# Tuning a minibinder against a cupin domain

The target was a cupin domain-containing protein from Leyella lascolaii, and the sequence used may cover just one domain of it. The binding site combined strands, loops and a short helical stretch.

Target sequence: MRKADLNSIAPQPTSHGCGMKRVLVSNGDVSSPVTQIAVTSLVKGERTGRHSHPTMDEFFLVRRGSIRITVGEDTEVFGADGFVSVPAGTAHEMEAVTDCEILTIGCAVV

Starting binder, 78 residues: GSKEDDKGFLPEEAKVKRAVDRLMERIPKEKNKDLFEKYEKLREAFKEGKLSEKERKEKLKELLRVHYNLAAIYAQLY

Here is the predicted structure of the unmutated complex.
Amino acid sequence: MRKADLNSIAPQPTSHGCGMKRVLVSNGDVSSPVTQIAVTSLVKGERTGRHSHPTMDEFFLVRRGSIRITVGEDTEVFGADGFVSVPAGTAHEMEAVTDCEILTIGCAVV
Amino acid sequence: GSKEDDKGFLPEEAKVKRAVDRLMERIPKEKNKDLFEKYEKLREAFKEGKLSEKERKEKLKELLRVHYNLAAIYAQLY
């Protein structure tokens, strides 16, 4: 059994040069294709660069705030409880419209 | 990875091998030497074509683990 209290996890920097994350599951914790489950926080105006993951699906659920997410060529602003998935190989980017928190899930796929 | 590099792999296994090949093209070898060496040993084992059914299942599990690790590493870089 793996359990955690999100409020007890110290935030750490993301790899994007902005934003903080609290990691609930790392790839080394599981035998399944899950690469990471984390809650990512962004401050208003922060953005990730456009990128893609050739062999990983990503899933994003907005926990609070608003975030602009571009998947391929489609852009939409998501508020709380908004959900989007990004298939492996699909370019995407994000910009925080307000301070926001996003549940992020990565899953390796062939 | 070319299809000729798939020698010794069953179709489902070759999909995993190609995913690994794509990720390794973009991941620094010097920081991940153990994982690259593990993959090369797996490739040679499949290529030789001498694996029992049991050994093939075990090697596929190892190959999947290599893929999962590389996908996680790639996500931290890009």

All structures here were generated by modelling, and every effect on binding was predicted from those interfaces rather than measured.

At the start, the binder's third helix supplied most of the interface. Binder H67 hydrogen-bonded to target T55 and lay against A108 and V109, while binder Y68 covered target S32, P33 and A108. Binder A72 met target N27 and T35, binder Y74 met target P54, and binder A75 met target M56. Hydrogen bonds also joined binder R65 to the backbone of target V30 and binder Q76 to target K21. From the binder's first helix, K15 reached target V110, and A19 and L23 rested on target T55.

## The third helix and the target's P54 loop

Candidate 1 changed N to R at position 69 and A to G at position 75. In a word, the prediction was worse. Both positions lay in the binder's third helix. R69 only grazed target N27, as the asparagine had, while G75 lacked the methyl group that had rested on target M56 and just brushed that residue and S15. Binder H67 also shifted, trading its hydrogen bond to target T55 for one to the V109 backbone, and its contact with target A108 for V110. The loss could not be assigned to either mutation alone, and the starting design remained the running best.

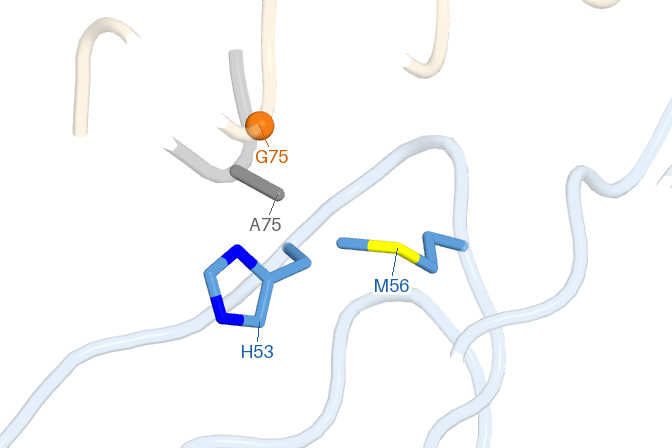
A to G at binder position 75 beside target H53 and M56, with the old side chain in gray, the new one in orange and the target's residues in blue. Throughout, dashed lines are the polar contacts of just the one model drawn; a bond that most other predictions lack is treated as absent in the text.

Candidate 2 changed R to I at position 22 and Y to D at position 74. Relative to the running best, the pair made the predicted interaction stronger. In the binder's first helix, R22 had only skimmed target P54 and T55, whereas I22 settled against P54, and binder R26 joined it there. In the third helix, D74 gave up the tyrosine's close contact with that proline and lightly touched it and target H53. Coverage of the proline thus passed to the first helix. Isoleucine plausibly suited its nonpolar ring, though the two mutations were not separated. Both were carried forward.

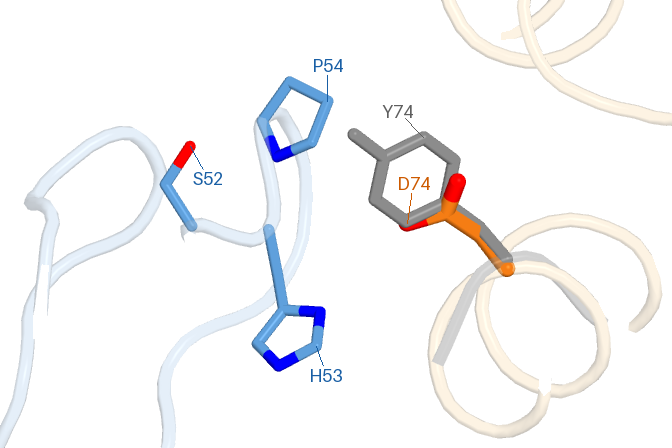
Y to D at binder position 74, with target S52, H53 and P54.

Candidate 3 changed N to R at position 69, this time alone. According to the prediction, the mutation made the binder better at holding the target. The longer side chain grazed target G28 as well as N27, and binder P11 replaced binder V16 against target V110. Arginine can reach polar groups beyond the range of asparagine, which may have helped, but such light contacts did not fully explain the gain. R69 joined the running best.

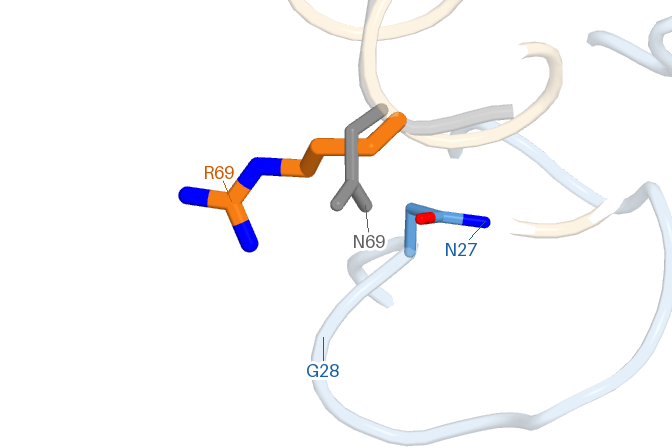
N to R at binder position 69, with target N27 and G28.

## The first helix and its partners

Candidate 4 changed K to I at position 15 and D to A at position 74. The variant showed greatly reduced predicted binding. In the running best, binder K15 had lightly touched target V110, and binder D74 had done the same at target H53 and P54. The variant could not be placed reliably on the target, so there were no new contacts to interpret. Both mutations replaced a charged side chain with a nonpolar one, which might have disturbed the binder's surface or its charge balance. Neither was kept.

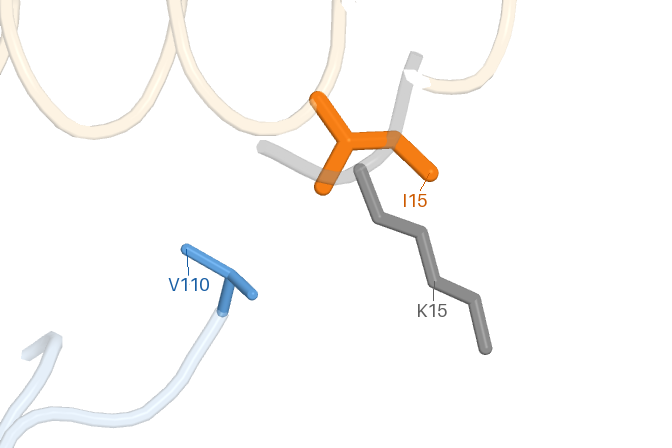
K to I at binder position 15, with target V110.

Candidate 5 changed R to I at position 26 and A to N at position 72. The computed verdict, in brief, was far worse. Binder I26 still lay against target P54, but N72 kept only the T35 contact of the alanine's footing on target N27 and T35. New hydrogen bonds ran from binder R65 to target N27 and the V30 backbone, and from binder D74 to target H53. Meanwhile, binder Q76 lost its bond to target K21, and binder P11 left target V110. Asparagine may have fitted poorly where a methyl group had sufficed, or R26 may have offered something isoleucine could not. New hydrogen bonds were no guarantee of improvement, and the pair was dropped.

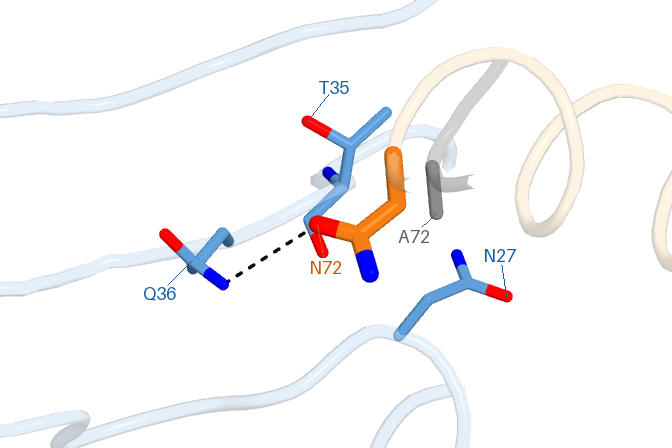
A to N at binder position 72, with target N27, T35 and Q36.

Candidate 6 changed R to V at position 26 and Y to S at position 78. Compared with the running best, the modelled interaction was much weaker. The short V26 no longer reached target P54. At the binder's tail, Y78 had hovered near target S15, H16, H51 and H53, whereas S78 touched H51, hydrogen-bonded to H53 and bonded through its backbone to S15. Binder H67 gained a bond to the target's V109 backbone, but binder A19 left target T55 and binder Q76 lost its bond to target K21. This was another large loss involving R26, suggesting that its length or charge mattered, although each case included a second mutation. The running best stood.

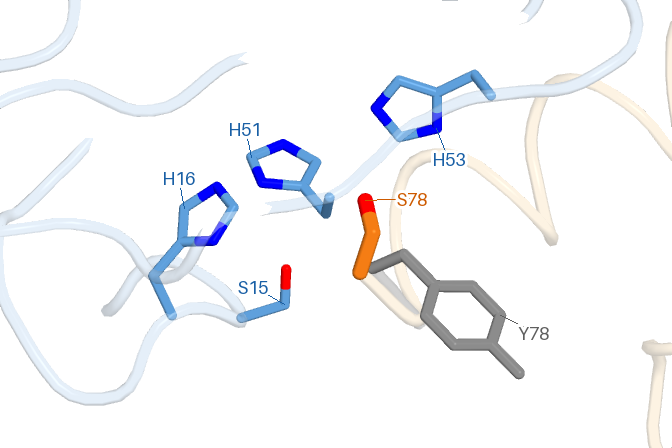
Y to S at binder position 78, with target S15, H16, H51 and H53.

Candidate 7 changed I back to R at position 22 and K to E at position 54. The prediction left this binder far worse at holding the target. R22 gave up the isoleucine's contact with target P54 and merely brushed T55. Binder A19 also came away from that threonine, while binder R65 picked up target S31. The binder's own position 54, in the third helix, made no lasting contact in either form. The result fitted a preference for a nonpolar residue at position 22, though the charge reversal could have contributed. Both mutations were discarded.

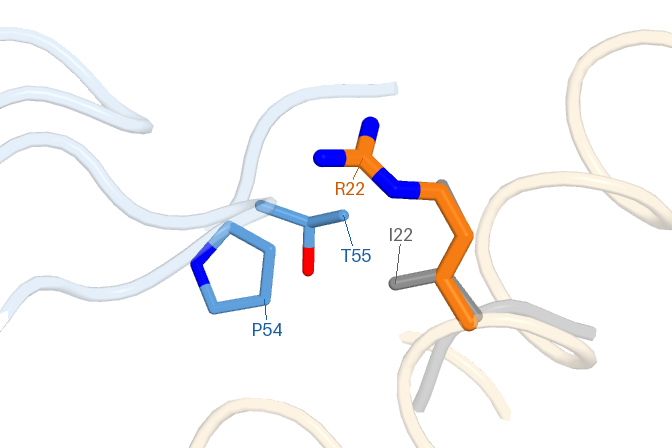
I to R at binder position 22, with target P54 and T55.

## The third helix, the tail and the periphery

Candidate 8 changed Y to I at position 68 and A to Y at position 72. This variant showed reduced binding in the prediction. Binder I68 retained target P33 and A108 but exchanged S32 for T35, and binder Y72 added target Q36 to the alanine's contacts with N27 and T35. Moving the aromatic ring one turn along the helix may have taken it from a surface that suited it and crowded a tighter spot. The pair was not retained.

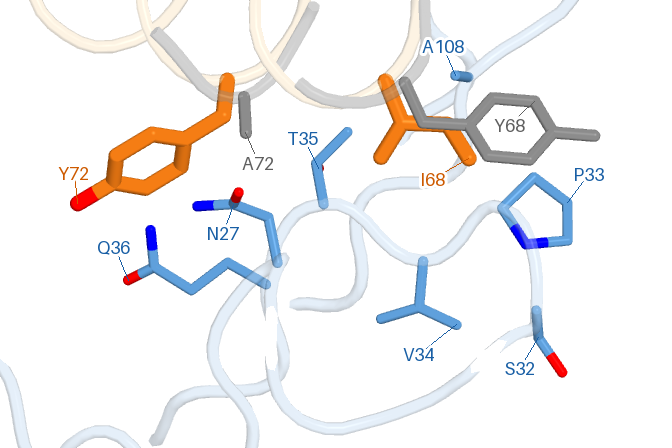
Y to I at binder position 68 and A to Y at position 72, with target residues including N27, S32, P33, T35, Q36 and A108.

Candidate 9 changed L to K at position 64 and Y to I at position 78. One word summed up the prediction: worse. Position 64, in the binder's third helix, stayed clear of the target. Binder I78 engaged more closely than the tyrosine had, lying against target H16 and H51 and forming backbone hydrogen bonds to S15 and H16. However, binder Q76 lost its bond to target K21, and binder P11 left target V110. As in candidate 6, drawing the tail inward may have cost the neighbouring Q76 its bond. The running best was unchanged.

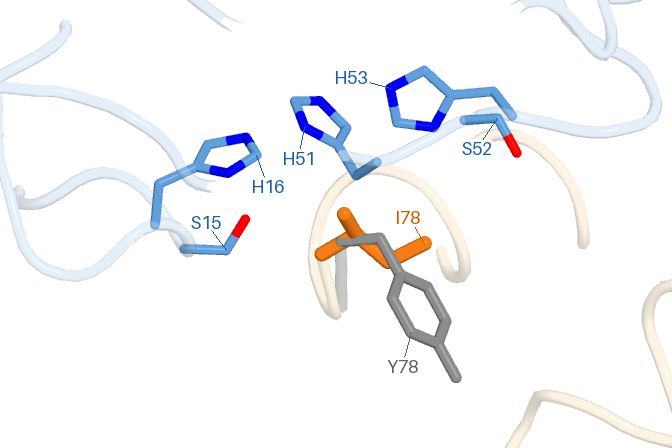
Y to I at binder position 78, with target S15, H16, H51, S52 and H53.

Candidate 10 changed G to Y at position 8. Relative to the running best, the predicted interaction was neither stronger nor weaker. This binder loop position had no persistent contact with the target before or after, so the added ring apparently had nothing to engage. It was not carried forward.

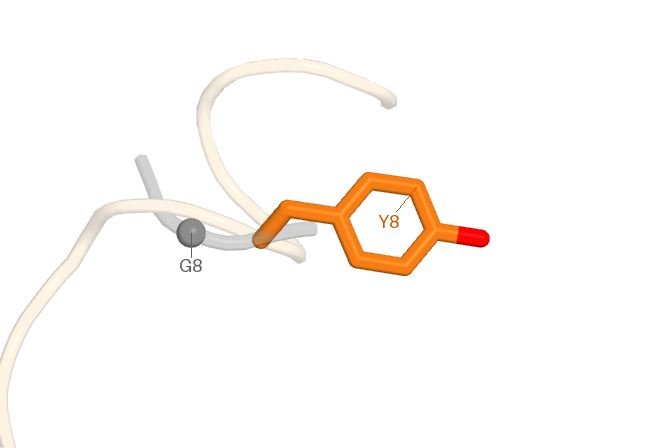
G to Y at binder position 8, with no target residue near enough to be drawn.

Candidate 11 changed I to L at position 22 and A to M at position 75. According to the prediction, the binder was about as good at holding the target as before. Binder L22 preserved the contact with target P54, as a similar nonpolar side chain might. Binder M75 extended beyond target M56 to T35 and Q36, and binder Q76 gained a hydrogen bond to target Q36. There appeared to be room for methionine, but the wider contact brought no net benefit in this pair, and neither mutation was kept.

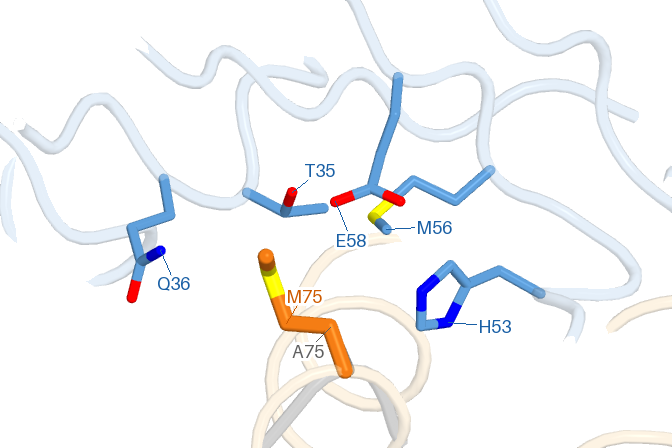
A to M at binder position 75, with target T35, Q36, H53, M56 and E58.

Candidate 12 changed Y to W at position 68 and Y to F at position 78. The variant showed essentially unchanged predicted binding. Binder W68 covered target S32, P33 and A108 just as tyrosine had, and F78 remained loosely beside target S15, H16, H51 and H53. Contacts from binder P11 to target V110 and from binder A72 to target N27 disappeared without evident cost. Retaining aromatic rings seemed sufficient, with little need for either tyrosine hydroxyl. The running best kept both tyrosines.

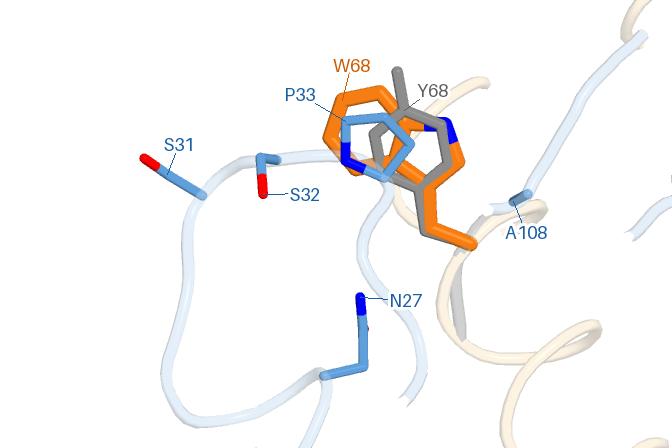
Y to W at binder position 68, with target N27, S31, S32, P33 and A108.

Candidate 13 changed A to G at position 75 on its own. In a word, the computed effect was neutral. Without the methyl group, the close contact with target M56 faded to light touches on target S15, H53 and M56, suggesting that it had contributed little. Neither mutation from candidate 1 had been harmful when made singly, so that earlier loss may have depended on the starting background, which still had R22 and Y74. A75 stayed in the running best.

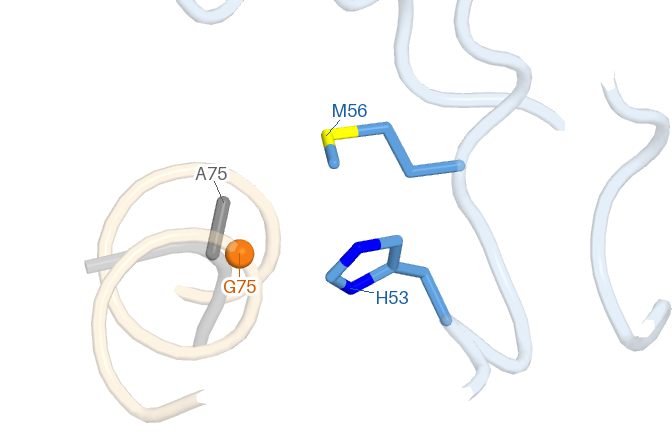
A to G at binder position 75, with target H53 and M56.

Candidate 14 changed F to Y at position 36. Against the running best, the modelled interaction was about equally strong. This position lay in the binder's second helix, and neither ring held a contact with the target, which probably explained why the added hydroxyl mattered so little. Binder P11 again slipped from target V110 without apparent penalty. The mutation was not adopted.

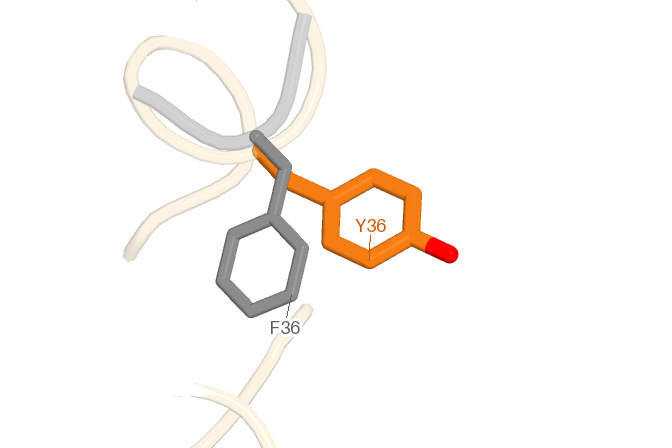
F to Y at binder position 36, with no target residue close enough to show.

## The face toward the target's S31 loop and C-terminus

Candidate 15 changed H to L at position 67 and Y to I at position 68. The binder was predicted to be far worse at holding the target. Binder H67 had hydrogen-bonded to target T55 while nestling against A108, V109 and V110, and binder Y68 had covered target S32, P33 and A108. No dependable bound arrangement emerged for the variant. Leucine could not supply the histidine's side-chain hydrogen bond, and both rings were gone. Because I68 had still allowed a defined interface in candidate 8, losing H67 was a plausible main cause, though it was never tested alone. Both mutations were dropped.

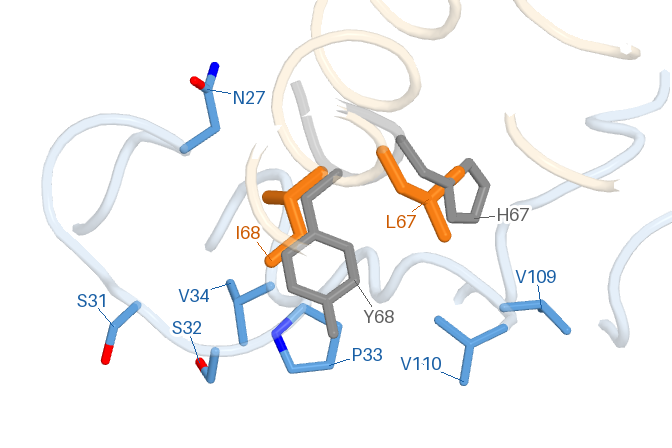
Y to I at binder position 68 and H to L at position 67, with target residues including S31, S32, P33, V109 and V110.

Candidate 16 changed L to K at position 64 and R to M at position 65. The variant showed improved predicted binding. In the running best, binder R65 no longer had a stable partner on the target, whereas M65 lay against target S31. Binder K64, like the leucine, stayed out of contact, and binder P11 left target V110. The flexible, uncharged methionine may have settled more readily against the loop, and lysine may have suited a position outside the interface, but their contributions were not separated. Both were kept.

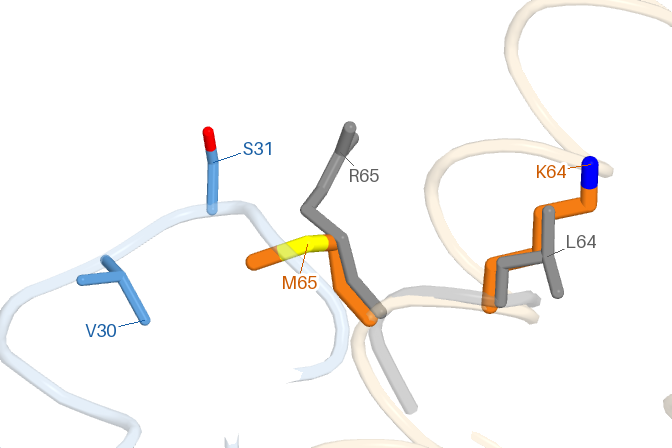
R to M at binder position 65 and L to K at position 64, with target V30 and S31.

## The whole interface

Candidate 16 was the overall best, carrying I22, K64, M65, R69 and D74 in place of the starting residues. It was predicted to bind far better than the start, and its interface was modelled with confidence. In that complex, binder R69 hydrogen-bonded to target N27, and binder Q76 bonded to target K21 and, through its backbone, to target S15.

Final sequence: GSKEDDKGFLPEEAKVKRAVDILMERIPKEKNKDLFEKYEKLREAFKEGKLSEKERKEKLKELKMVHYRLAAIDAQLY

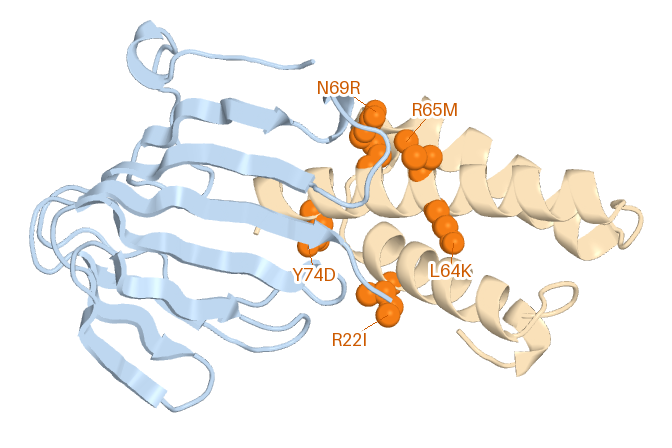
The whole final complex, with the target in pale blue, the binder in pale orange and the side chains that differ from the start as orange spheres.

The predictions favored a binder whose third helix presented histidine at 67 to target T55 and the target's C-terminus, and an aromatic ring at 68 to target S32, P33 and A108. Around these, they favored methionine at 65 beside target S31 (tested together with lysine at 64), arginine at 69 toward target N27, a small residue at 72, and glutamine at 76 within reach of target K21. On the first helix, they favored isoleucine or leucine at 22 and arginine at 26 over target P54, with binder A19 and L23 against target T55. Binder positions 8, 36 and 75 tolerated the substitutions tried on the improved background.

The changes to avoid, all inferred from paired mutations, were replacing binder H67 and Y68 with aliphatic residues, shortening R26, restoring arginine at 22, enlarging A72, and removing the charges of K15 and D74 together. At the tail, the predictions preferred a loosely held aromatic residue at 78 to closer contacts that came with the loss of the bond between binder Q76 and target K21.